# Changing an antibody's interface with a DUF2513 protein

The target is a bacterial DUF2513 domain-containing protein.

Target sequence: MKLNQNCIRDILLELEDELGFDLHISKYDLDELKSYKKYGEDEFLYTISKLSEAGYINESHQAGGDTMYYQLMIHSITWEGHKFLDTIRDNQVWAVTKKVASKFSSVSVNMISTIASTVITNLIENQMRQSGLI

Starting antibody Fv, numbered sequentially along each chain: VH: EVQLQQSGAELVRPGASVKLSCKASGYTFTDYAMHWVKQTPVHGLEWIGAIYPDSGRTVYNQKFKGKATLTADISSTTAYMELRSLTSEDSAVYFCISESYTDEDSYWGQGTTLTVSS VL: DIVMTQSPSSLAVSAGEKVTLSCKSSQSLLKSGEIFAKLAWYQQKPGLSPTLLIYWAKLLHSGVPDRFTGSGSGTDFTLTITSVQAEDLAVYYCKQDTYPYTFGGGTKLEIK

In silico complex, binder last:
């Protein structure tokens, strides 16, 4: 299954709004999430697994029966996850990040982060050029 | 579709000045920097400088300071380059280039041929 | 100024052949902490203006056929055409994007 960049961003934005101190999201709450409804179970859970693997969210689960995500509990966005979300939050940065990411057959969450950071560096450099600082 | 329409060929005498134009369409004129490049058989492609239309800020290649002056008119979405004190060394094809700040778009005008002869 | 050196200056090949064009910079185009070198490739067909083929050394501009491939990092870059077609007759330029922008001298590709 390919990683969907829009799913990554939509999940992180929604988790930022829905998670709180001592406020978690269980597997039984998923069907109330806009991103779960939009992308469906398989794509949502795949994206959660990759965000967890990248260290951007904290979640716990049990593998049981035919499912990897028995008893899923989403706890928080990590420090690194917040930093990543802040780099991709801006619509201009995100649009360019997706355009670049589309040139690859498969892009990891860490590669998306690297692309977004490069886009931001270019924008800052051009602002410095316009201001005469470089 | 992005288009950069440059002014027509110029034949001018040494010592004169000329003002070349580049009319932009198909994108938001203030979102891209406008660059100018000189092409000759001897020196290939040489970057002259850039203008940022939203601020009016210009940056010049040191080689072309005093030779070229870049301006832009937001209302007509047109960039201009004035070349002064013309010599035969200024005979070239000149291109305007609209370039995104993030490098993924670079669109060139069709070029303007300048011939300086007595 | 960063000097960009292209080789060969010209070559002629038969349609369908693979070609590799070289571009070398006098200093690294890869900044510390980045994975993308700011190197672009342009194609100039006879009588026309240049068009962007590749940016960030490796990324194809929209609409460019995938027979074009950019590679390299640091100071050594290549443009590869895996099956040359008649329409690829052009001069190919590399460019670096530190001000002042500098271009390579070009490689003229002819089809026999």
């Amino acid at each position: 299954m390919k990683l969907n960049q829009n799913c990554i961003r939509d999940i992180l934005l929604e988790l930022e709004d829905e998670l709180g101190f001592d406020l978690h999201i269980s597997k039984y709450d998923l069907d109330e999430l806009k991103s779960y409804k939009k992308y469906g179970e398989d794509e949502f859970l795949y994206t959660i697994s990759k965000l967890s693997e990248a260290g951007y969210i904290n979640e716990s689960h049990q593998a049981g029966g035919d499912t990897m995500y028995y008893q899923l509990m989403i706890h928080s966005i990590t420090w690194e996850g917040h930093k990543f979300l802040d780099t991709i939050r801006d619509n201009q940065v995100w649009a360019v990040t997706k355009k670049v990411a589309s040139k690859f057959s498969s892009v990891s969450v860490n590669m998306i982060s690297t692309i977004a950071s490069t886009v931001i560096t270019n924008l800052i450099e051009n602002q410095m050029r316009q201001s005469g600082l470089i | 579709e992005v288009q950069l329409q440059q002014s027509g060929a110029e034949l001018v005498r040494p010592g004169a000045s000329v003002k070349l134009s580049c009319k932009a369409s198909g994108y938001t004129f203030t979102d891209y920097a406008m660059h100018w490049v000189k092409q000759t058989p001897v020196h290939g492609l040489e970057w002259i400088g850039a203008i940022y239309p939203d601020s009016g800020r210009t940056v010049y290649n040191q080689k072309f300071k005093g030779k070229a002056t870049l301006t832009a008119d937001i209302s007509s979405t047109t960039a201009y380059m004035e070349l002064r004190s013309l010599t035969s060394e200024d005979s070239a094809v000149y291109f305007c280039i609209s370039e995104s700040y993030t490098d993924e778009d670079s669109y060139w005008g069709q070029g303007t041929t300048l011939t300086v002869s007595s | 100024d960063i000097v960009m050196t292209q080789s060969p200056s010209s070559l002629a090949v038969s349609a369908g052949e693979k070609v590799t064009l070289s571009c070398k910079s006098s200093q690294s185009l890869l900044k510390s902490g980045e994975i993308f070198a700011k190197l672009a490739w342009y194609q100039q067909k006879p009588g026309l203006s240049p068009t962007l083929l590749i940016y960030w050394a490796k990324l194809l501009h929209s609409g460019v056929p995938d027979r074009f491939t950019g590679s390299g990092s640091g100071t050594d870059f290549t443009l590869t055409i895996t099956s040359v077609q008649a329409e690829d007759l052009a001069v190919y330029y590399c460019k670096q994007d530190t001000y002042p922008y500098t271009f390579g001298g070009g490689t003229k590709l002819e089809i026999k």

All structures and binding effects here are computed predictions, not laboratory measurements.

## Heavy-chain Y52S and D103Y

In the starting design, our first reference, heavy-chain Tyr52 hydrogen-bonds to the target's Asn126 and rests against Gln130, while heavy-chain Asp103 hydrogen-bonds to Asn122. With serine and tyrosine in their places, predicted affinity decreases. The candidate has no reliable placement on the target. Losing either hydrogen bond could be responsible.

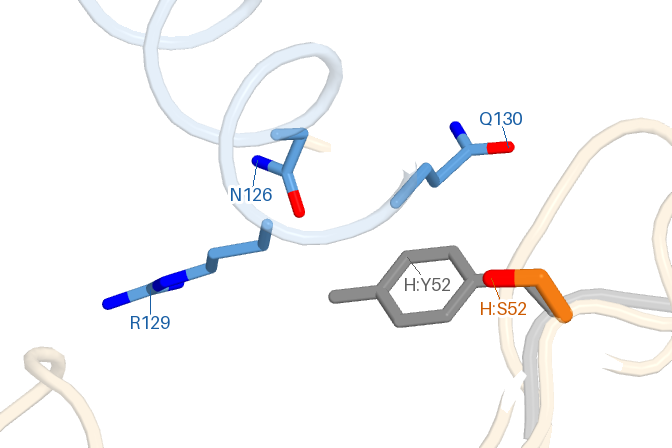
Heavy-chain Y52S overlaid on the reference pose near Asn126, Arg129 and Gln130, with the old side chain gray, the new one orange and target residues blue. Dashes in these pictures mark polar contacts in a single prediction; the text follows the consensus of the predictions, so the two can differ.

## Light-chain L59V

Light-chain Leu59, in CDR-L2, leans on the target's Phe104. Shortening it to valine is predicted to be helpful, and this candidate becomes the reference. Val59 keeps Phe104 and adds Val100 and Lys103, perhaps because a compact hydrophobic group lets the loop sit closer.

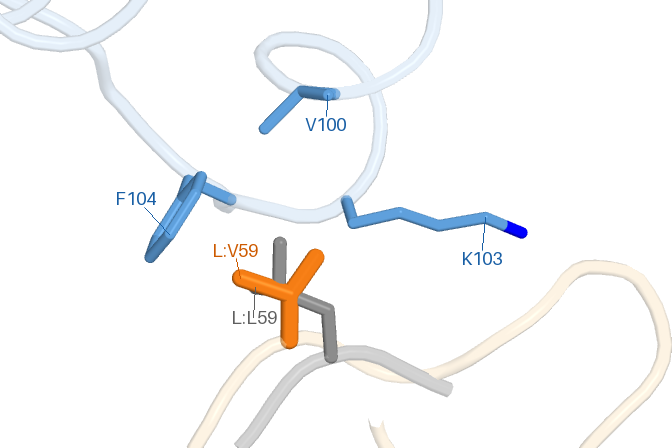
Light-chain L59V with target Val100, Lys103 and Phe104.

## Heavy-chain Y101Q

Heavy-chain Tyr101, in CDR-H3, lies against the target's Asn126, bonds to it through the backbone, and hydrogen-bonds to Gln130. Predicted affinity increases with glutamine, which is carried forward. Gln101 preserves these interactions, while heavy-chain Asp103 gains a hydrogen bond to Asn126 and light-chain Trp56 reaches Val119. A slimmer polar side chain may let its neighbors settle better.

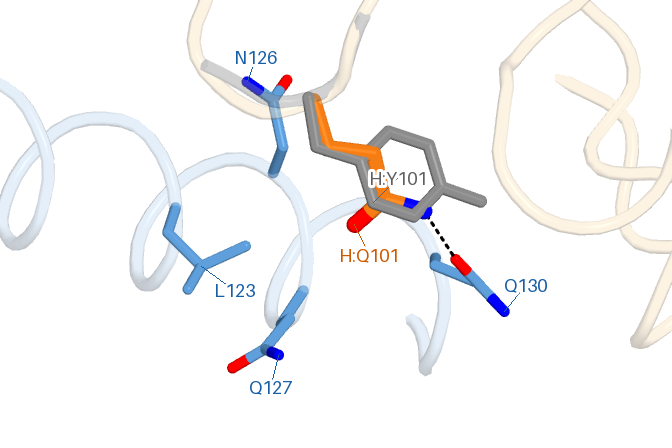
Heavy-chain Y101Q with target Leu123, Asn126, Gln127 and Gln130.

## Heavy-chain Y52P and light-chain I35K

Heavy-chain Tyr52 now touches the target's Arg129 and Gln130, and light-chain Ile35 touches Thr114. Substituting proline and lysine is predicted to be very harmful, leaving no dependable binding pose. Proline removes the aromatic ring and may distort CDR-H2, while lysine adds charge at an uncharged contact. Either could matter.

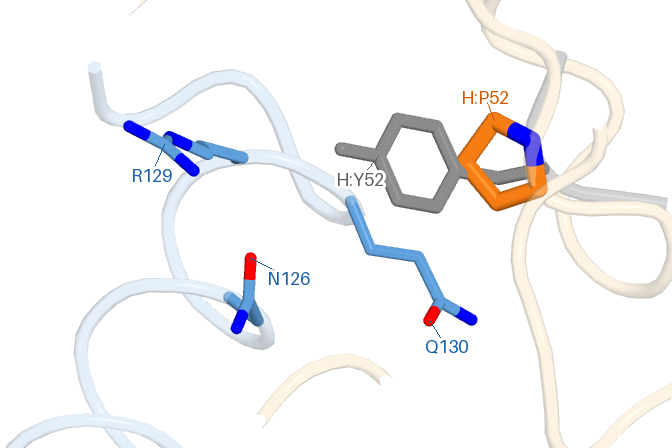
Heavy-chain Y52P overlaid on the reference pose near target Asn126, Arg129 and Gln130.

## Heavy-chain E104P

Heavy-chain Glu104 lies across the target's Val96 and Lys99. When it becomes proline, predicted affinity decreases sharply, and the complex cannot be modelled with confidence. In this arrangement of CDR-H3, a short, rigid residue may be unable to replace glutamate's reach.

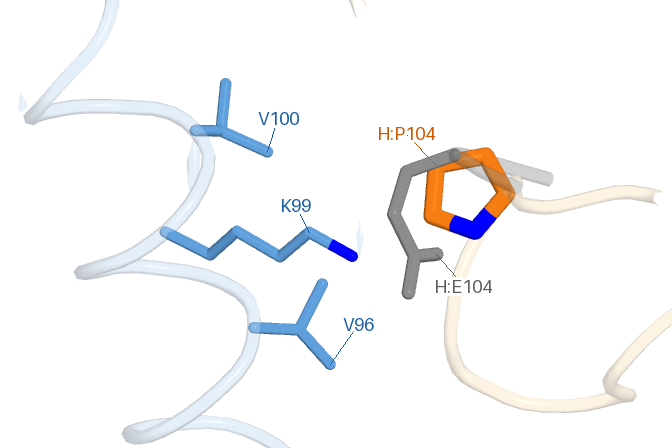
Heavy-chain E104P with target Val96, Lys99 and Val100.

## Heavy-chain R57L

Heavy-chain Arg57 hydrogen-bonds to the backbone of the target's Arg129 and contacts Gln130 and Gly132. Leucine here is predicted to be strongly harmful. No convincing pose emerges, plausibly because leucine is shorter and its side chain cannot hydrogen-bond to this polar helix end.

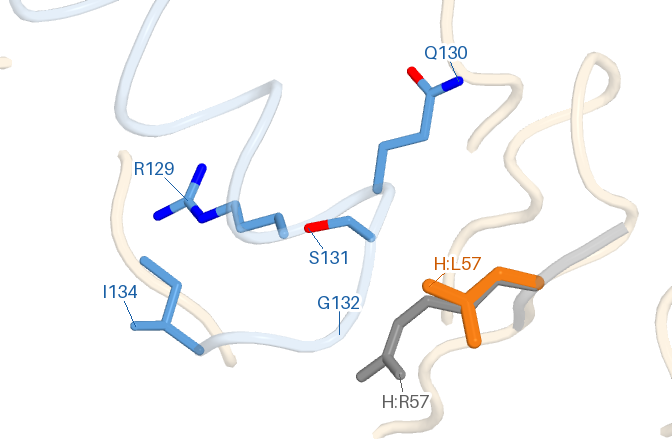
Heavy-chain R57L overlaid on the reference pose near target Arg129, Gln130 and Gly132.

## Light-chain W56K

Light-chain Trp56 covers the target's Val100, Thr118 and Val119. Exchanging it for lysine decreases predicted affinity. The antibody adopts a different pose, with Lys56 forming salt bridges to the target's Asp17 and Glu18. The original, largely nonpolar patch probably suits a broad ring better than a charge.

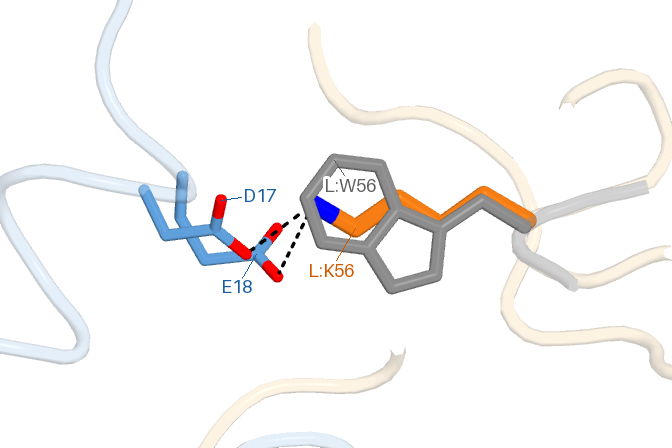
Light-chain W56K with target Asp17 and Glu18, the old binder overlaid on the candidate's pose.

## Heavy-chain T102I and E104G

Heavy-chain Thr102 contacts the target's Val96, Val119 and Leu123, and its backbone bonds to Asn122. Heavy-chain Glu104 still meets Val96 and Lys99. Isoleucine and glycine together are predicted to be harmful.

Ile102 keeps Val96 and the backbone bond and adds Gln92, but leaves Val119 and Leu123. Gly104 makes no lasting contact, and heavy-chain Asp103 shifts to Val96 and Lys99. The lost hydrophobic contacts may outweigh this rearrangement.

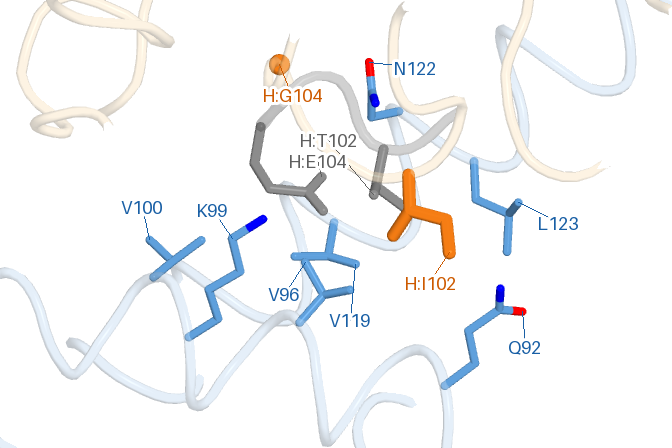
Heavy-chain T102I and E104G with target Gln92, Val96, Lys99, Val119 and Leu123.

## Heavy-chain D54L and light-chain Y55D

Heavy-chain Asp54 only grazes the target's Gln130, while light-chain Tyr55, a framework residue, rests on Val100. With leucine and aspartate respectively, predicted affinity decreases steeply and the pose becomes uncertain. Putting a charge against Val100 is a plausible cause, though it is not tested alone.

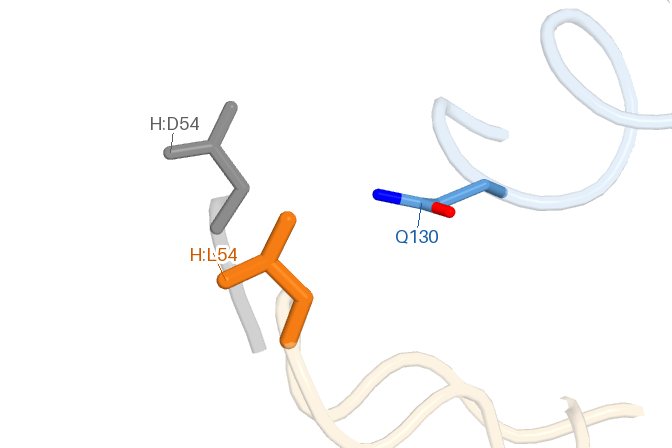
Heavy-chain D54L with target Gln130.

## Heavy-chain D54W

This candidate replaces the same heavy-chain Asp54, at the fringe of the target's Gln130, with tryptophan. The change is predicted to be harmless but no help, so the reference stands. Trp54 also just brushes Gln130. This tolerance hints that light-chain Y55D was the more damaging part of the previous pair.

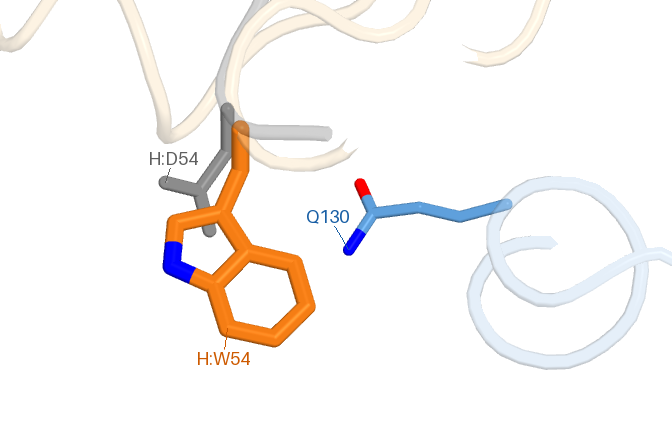
Heavy-chain D54W with target Gln130.

## Light-chain I35Y and Y99K

Light-chain Ile35 sits against the target's Thr114, and light-chain Tyr99 against Arg129. With tyrosine and lysine respectively, predicted affinity is about unchanged, and neither is kept. Tyr35 extends to Met111 as well, but Lys99 finds no stable partner, and heavy-chain Gln101 loses its bonds to Asn126 and Gln130. Gains and losses may cancel.

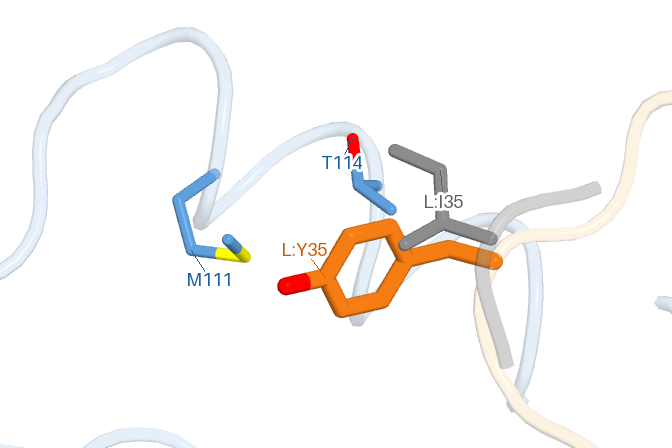
Light-chain I35Y with target Met111 and Thr114.

## Heavy-chain T102L and light-chain D97L

Heavy-chain Thr102 sits among the target's Val96, Val119 and Leu123, and light-chain Asp97 bonds to Arg129 through its backbone. Making both leucine increases predicted affinity, giving a new reference.

Leu102 keeps threonine's contacts and adds Gln92, and Leu97 retains the backbone bond. Heavy-chain Asp31 and Tyr52 gain hydrogen bonds to Gln92 and Asn126 respectively, although heavy-chain Arg57 loses its bond to Arg129. Better filling of the hydrophobic patch is plausible, but the two changes share the credit.

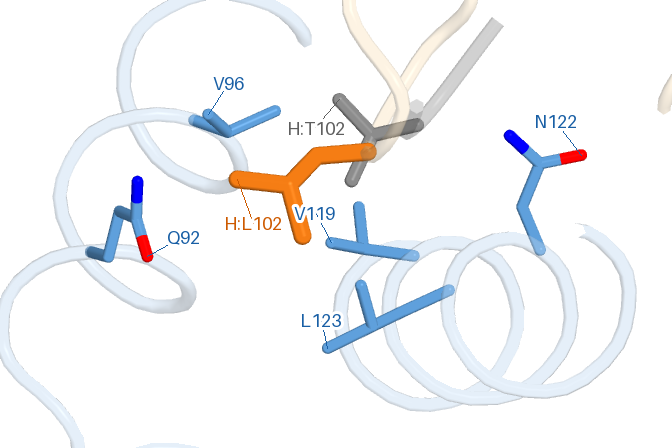
Heavy-chain T102L with target Gln92, Val96, Val119, Asn122 and Leu123.

## Heavy-chain L102I

Heavy-chain Leu102 spans the target's Gln92, Val96, Val119 and Leu123. Its isomer isoleucine is predicted to be very harmful. As before, Ile102 holds Gln92 and Val96 but misses Val119 and Leu123, and heavy-chain Tyr52 lets go of Asn126. Shape seems decisive. Branching near the backbone cannot be the whole explanation, since threonine shares that feature and reaches both missed residues.

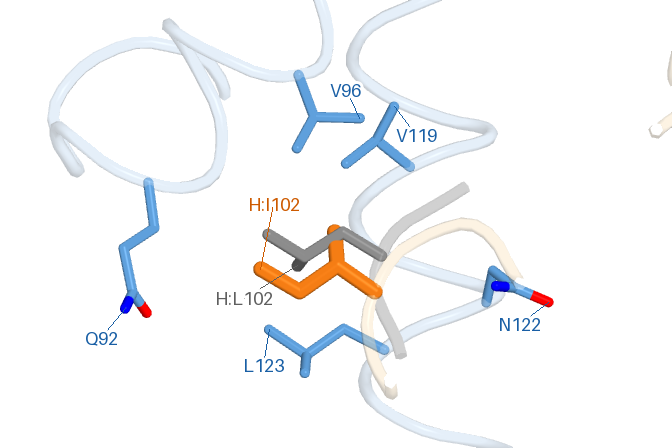
Heavy-chain L102I with target Gln92, Val96, Val119, Asn122 and Leu123.

## Heavy-chain L102D and light-chain K31N

Aspartate replaces heavy-chain Leu102 in that same patch, and asparagine replaces light-chain Lys31, which forms a salt bridge with the target's Glu125. Predicted affinity decreases greatly, with no trustworthy pose. Burying a charge among hydrophobic residues and removing a salt bridge could each contribute.

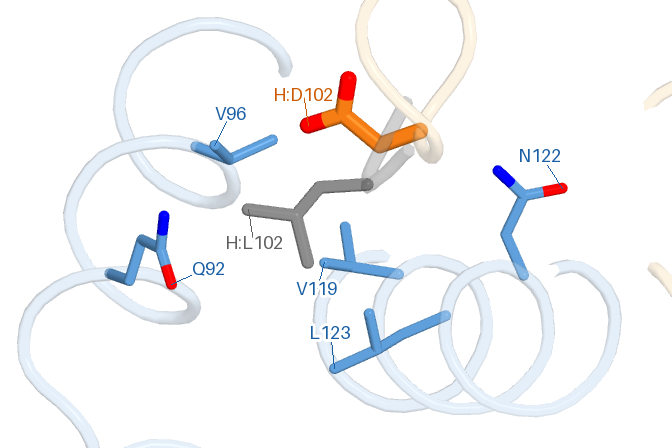
Heavy-chain L102D overlaid on the reference pose near target Val96, Val119 and Leu123.

## Heavy-chain E104P and light-chain L60R

In the current reference, heavy-chain Glu104 touches the target's Asn122 and pairs with Arg129, but also lies near the like-charged Glu125. Light-chain Leu60 skims Lys103. Proline and arginine, respectively, are predicted to be helpful together, and both are carried forward.

Pro104 only brushes Asn122, and Arg60 remains marginal at Lys103. Heavy-chain Gln101 gains a backbone-to-backbone bond with Leu123, and light-chain Trp56 reaches Asn122, while light-chain Lys38 loses its bond there. Proline's earlier outcome came when Glu104 faced Val96 and Lys99. Here it may relieve repulsion from Glu125, though a contribution from Arg60 cannot be excluded.

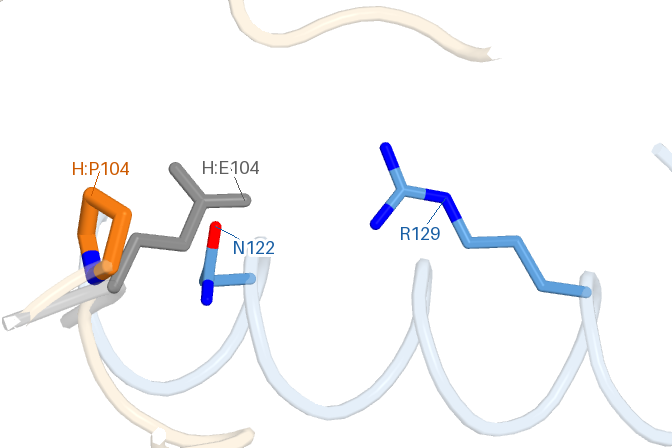
Heavy-chain E104P with target Asn122 and Arg129.

## Heavy-chain S55N

Heavy-chain Ser55 hydrogen-bonds to the target's Gln130. Asparagine leaves predicted affinity essentially level and is not adopted. Asn55 lies against Gln130 and bonds to its backbone, but heavy-chain Asp31 and light-chain Leu97 lose their hydrogen bonds. Either small polar residue appears to serve.

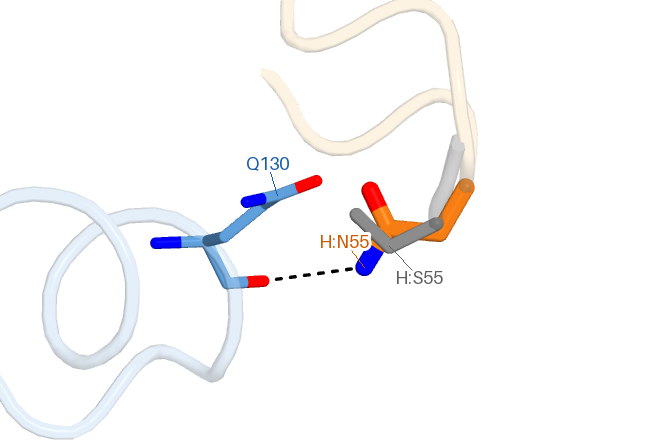
Heavy-chain S55N with target Gln130.

## Heavy-chain D105Y and light-chain Y99N

Heavy-chain Asp105 forms a salt bridge with the target's Lys99, and light-chain Tyr99 rests against Arg129. Changing them to tyrosine and asparagine is predicted to be severely harmful, and no credible pose remains. Light-chain Tyr99 was replaced earlier without net loss, which points tentatively to the salt bridge, though that candidate also had a second change.

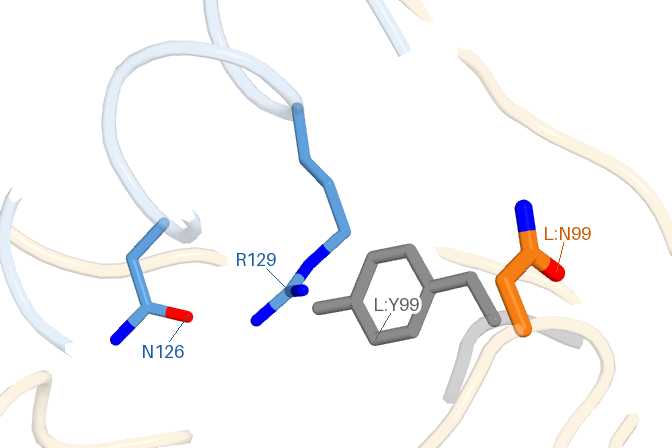
Light-chain Y99N with target Asn126 and Arg129.

## What this target wants from a binder

The best design carries heavy-chain Y101Q, T102L and E104P with light-chain L59V, L60R and D97L. Its predicted affinity is far above the start's, and its modelled interface is moderately confident.

Final sequences: VH: EVQLQQSGAELVRPGASVKLSCKASGYTFTDYAMHWVKQTPVHGLEWIGAIYPDSGRTVYNQKFKGKATLTADISSTTAYMELRSLTSEDSAVYFCISESQLDPDSYWGQGTTLTVSS VL: DIVMTQSPSSLAVSAGEKVTLSCKSSQSLLKSGEIFAKLAWYQQKPGLSPTLLIYWAKVRHSGVPDRFTGSGSGTDFTLTITSVQAEDLAVYYCKQLTYPYTFGGGTKLEIK

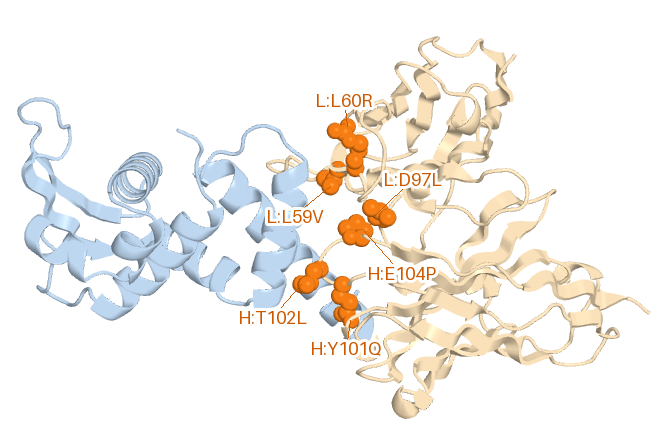
The final complex, with the target pale blue, the binder pale orange and side chains that differ from the start as orange spheres.

The predictions favor well-fitted nonpolar side chains against the target's helices. Leucine at heavy-chain 102 bridges Val96, Val119 and Leu123. Light-chain Trp56 covers Thr118 and Val119, compact light-chain Val59 meets Val100 and Lys103, and light-chain Ile35 and Phe36 extend the contact over Met111, Thr114 and Ile115.

Around this core, they favor polar partners: heavy-chain Gln101 and Tyr52 for Asn126 and Gln130, with heavy-chain Ser55 and Arg57 also at Gln130. Charges are complementary, with heavy-chain Asp103 and Asp105 facing the target's Lys99, and light-chain Lys38 facing Glu125.

They disfavor isoleucine at heavy-chain 102, leucine at heavy-chain 57 and lysine at light-chain 56. Paired changes also caution against acids at heavy-chain 102 or light-chain 55, and against giving up heavy-chain Tyr52 or Asp105. Extra bulk at heavy-chain 54 brings no predicted gain, and proline at heavy-chain 104 is favored only alongside the other late changes.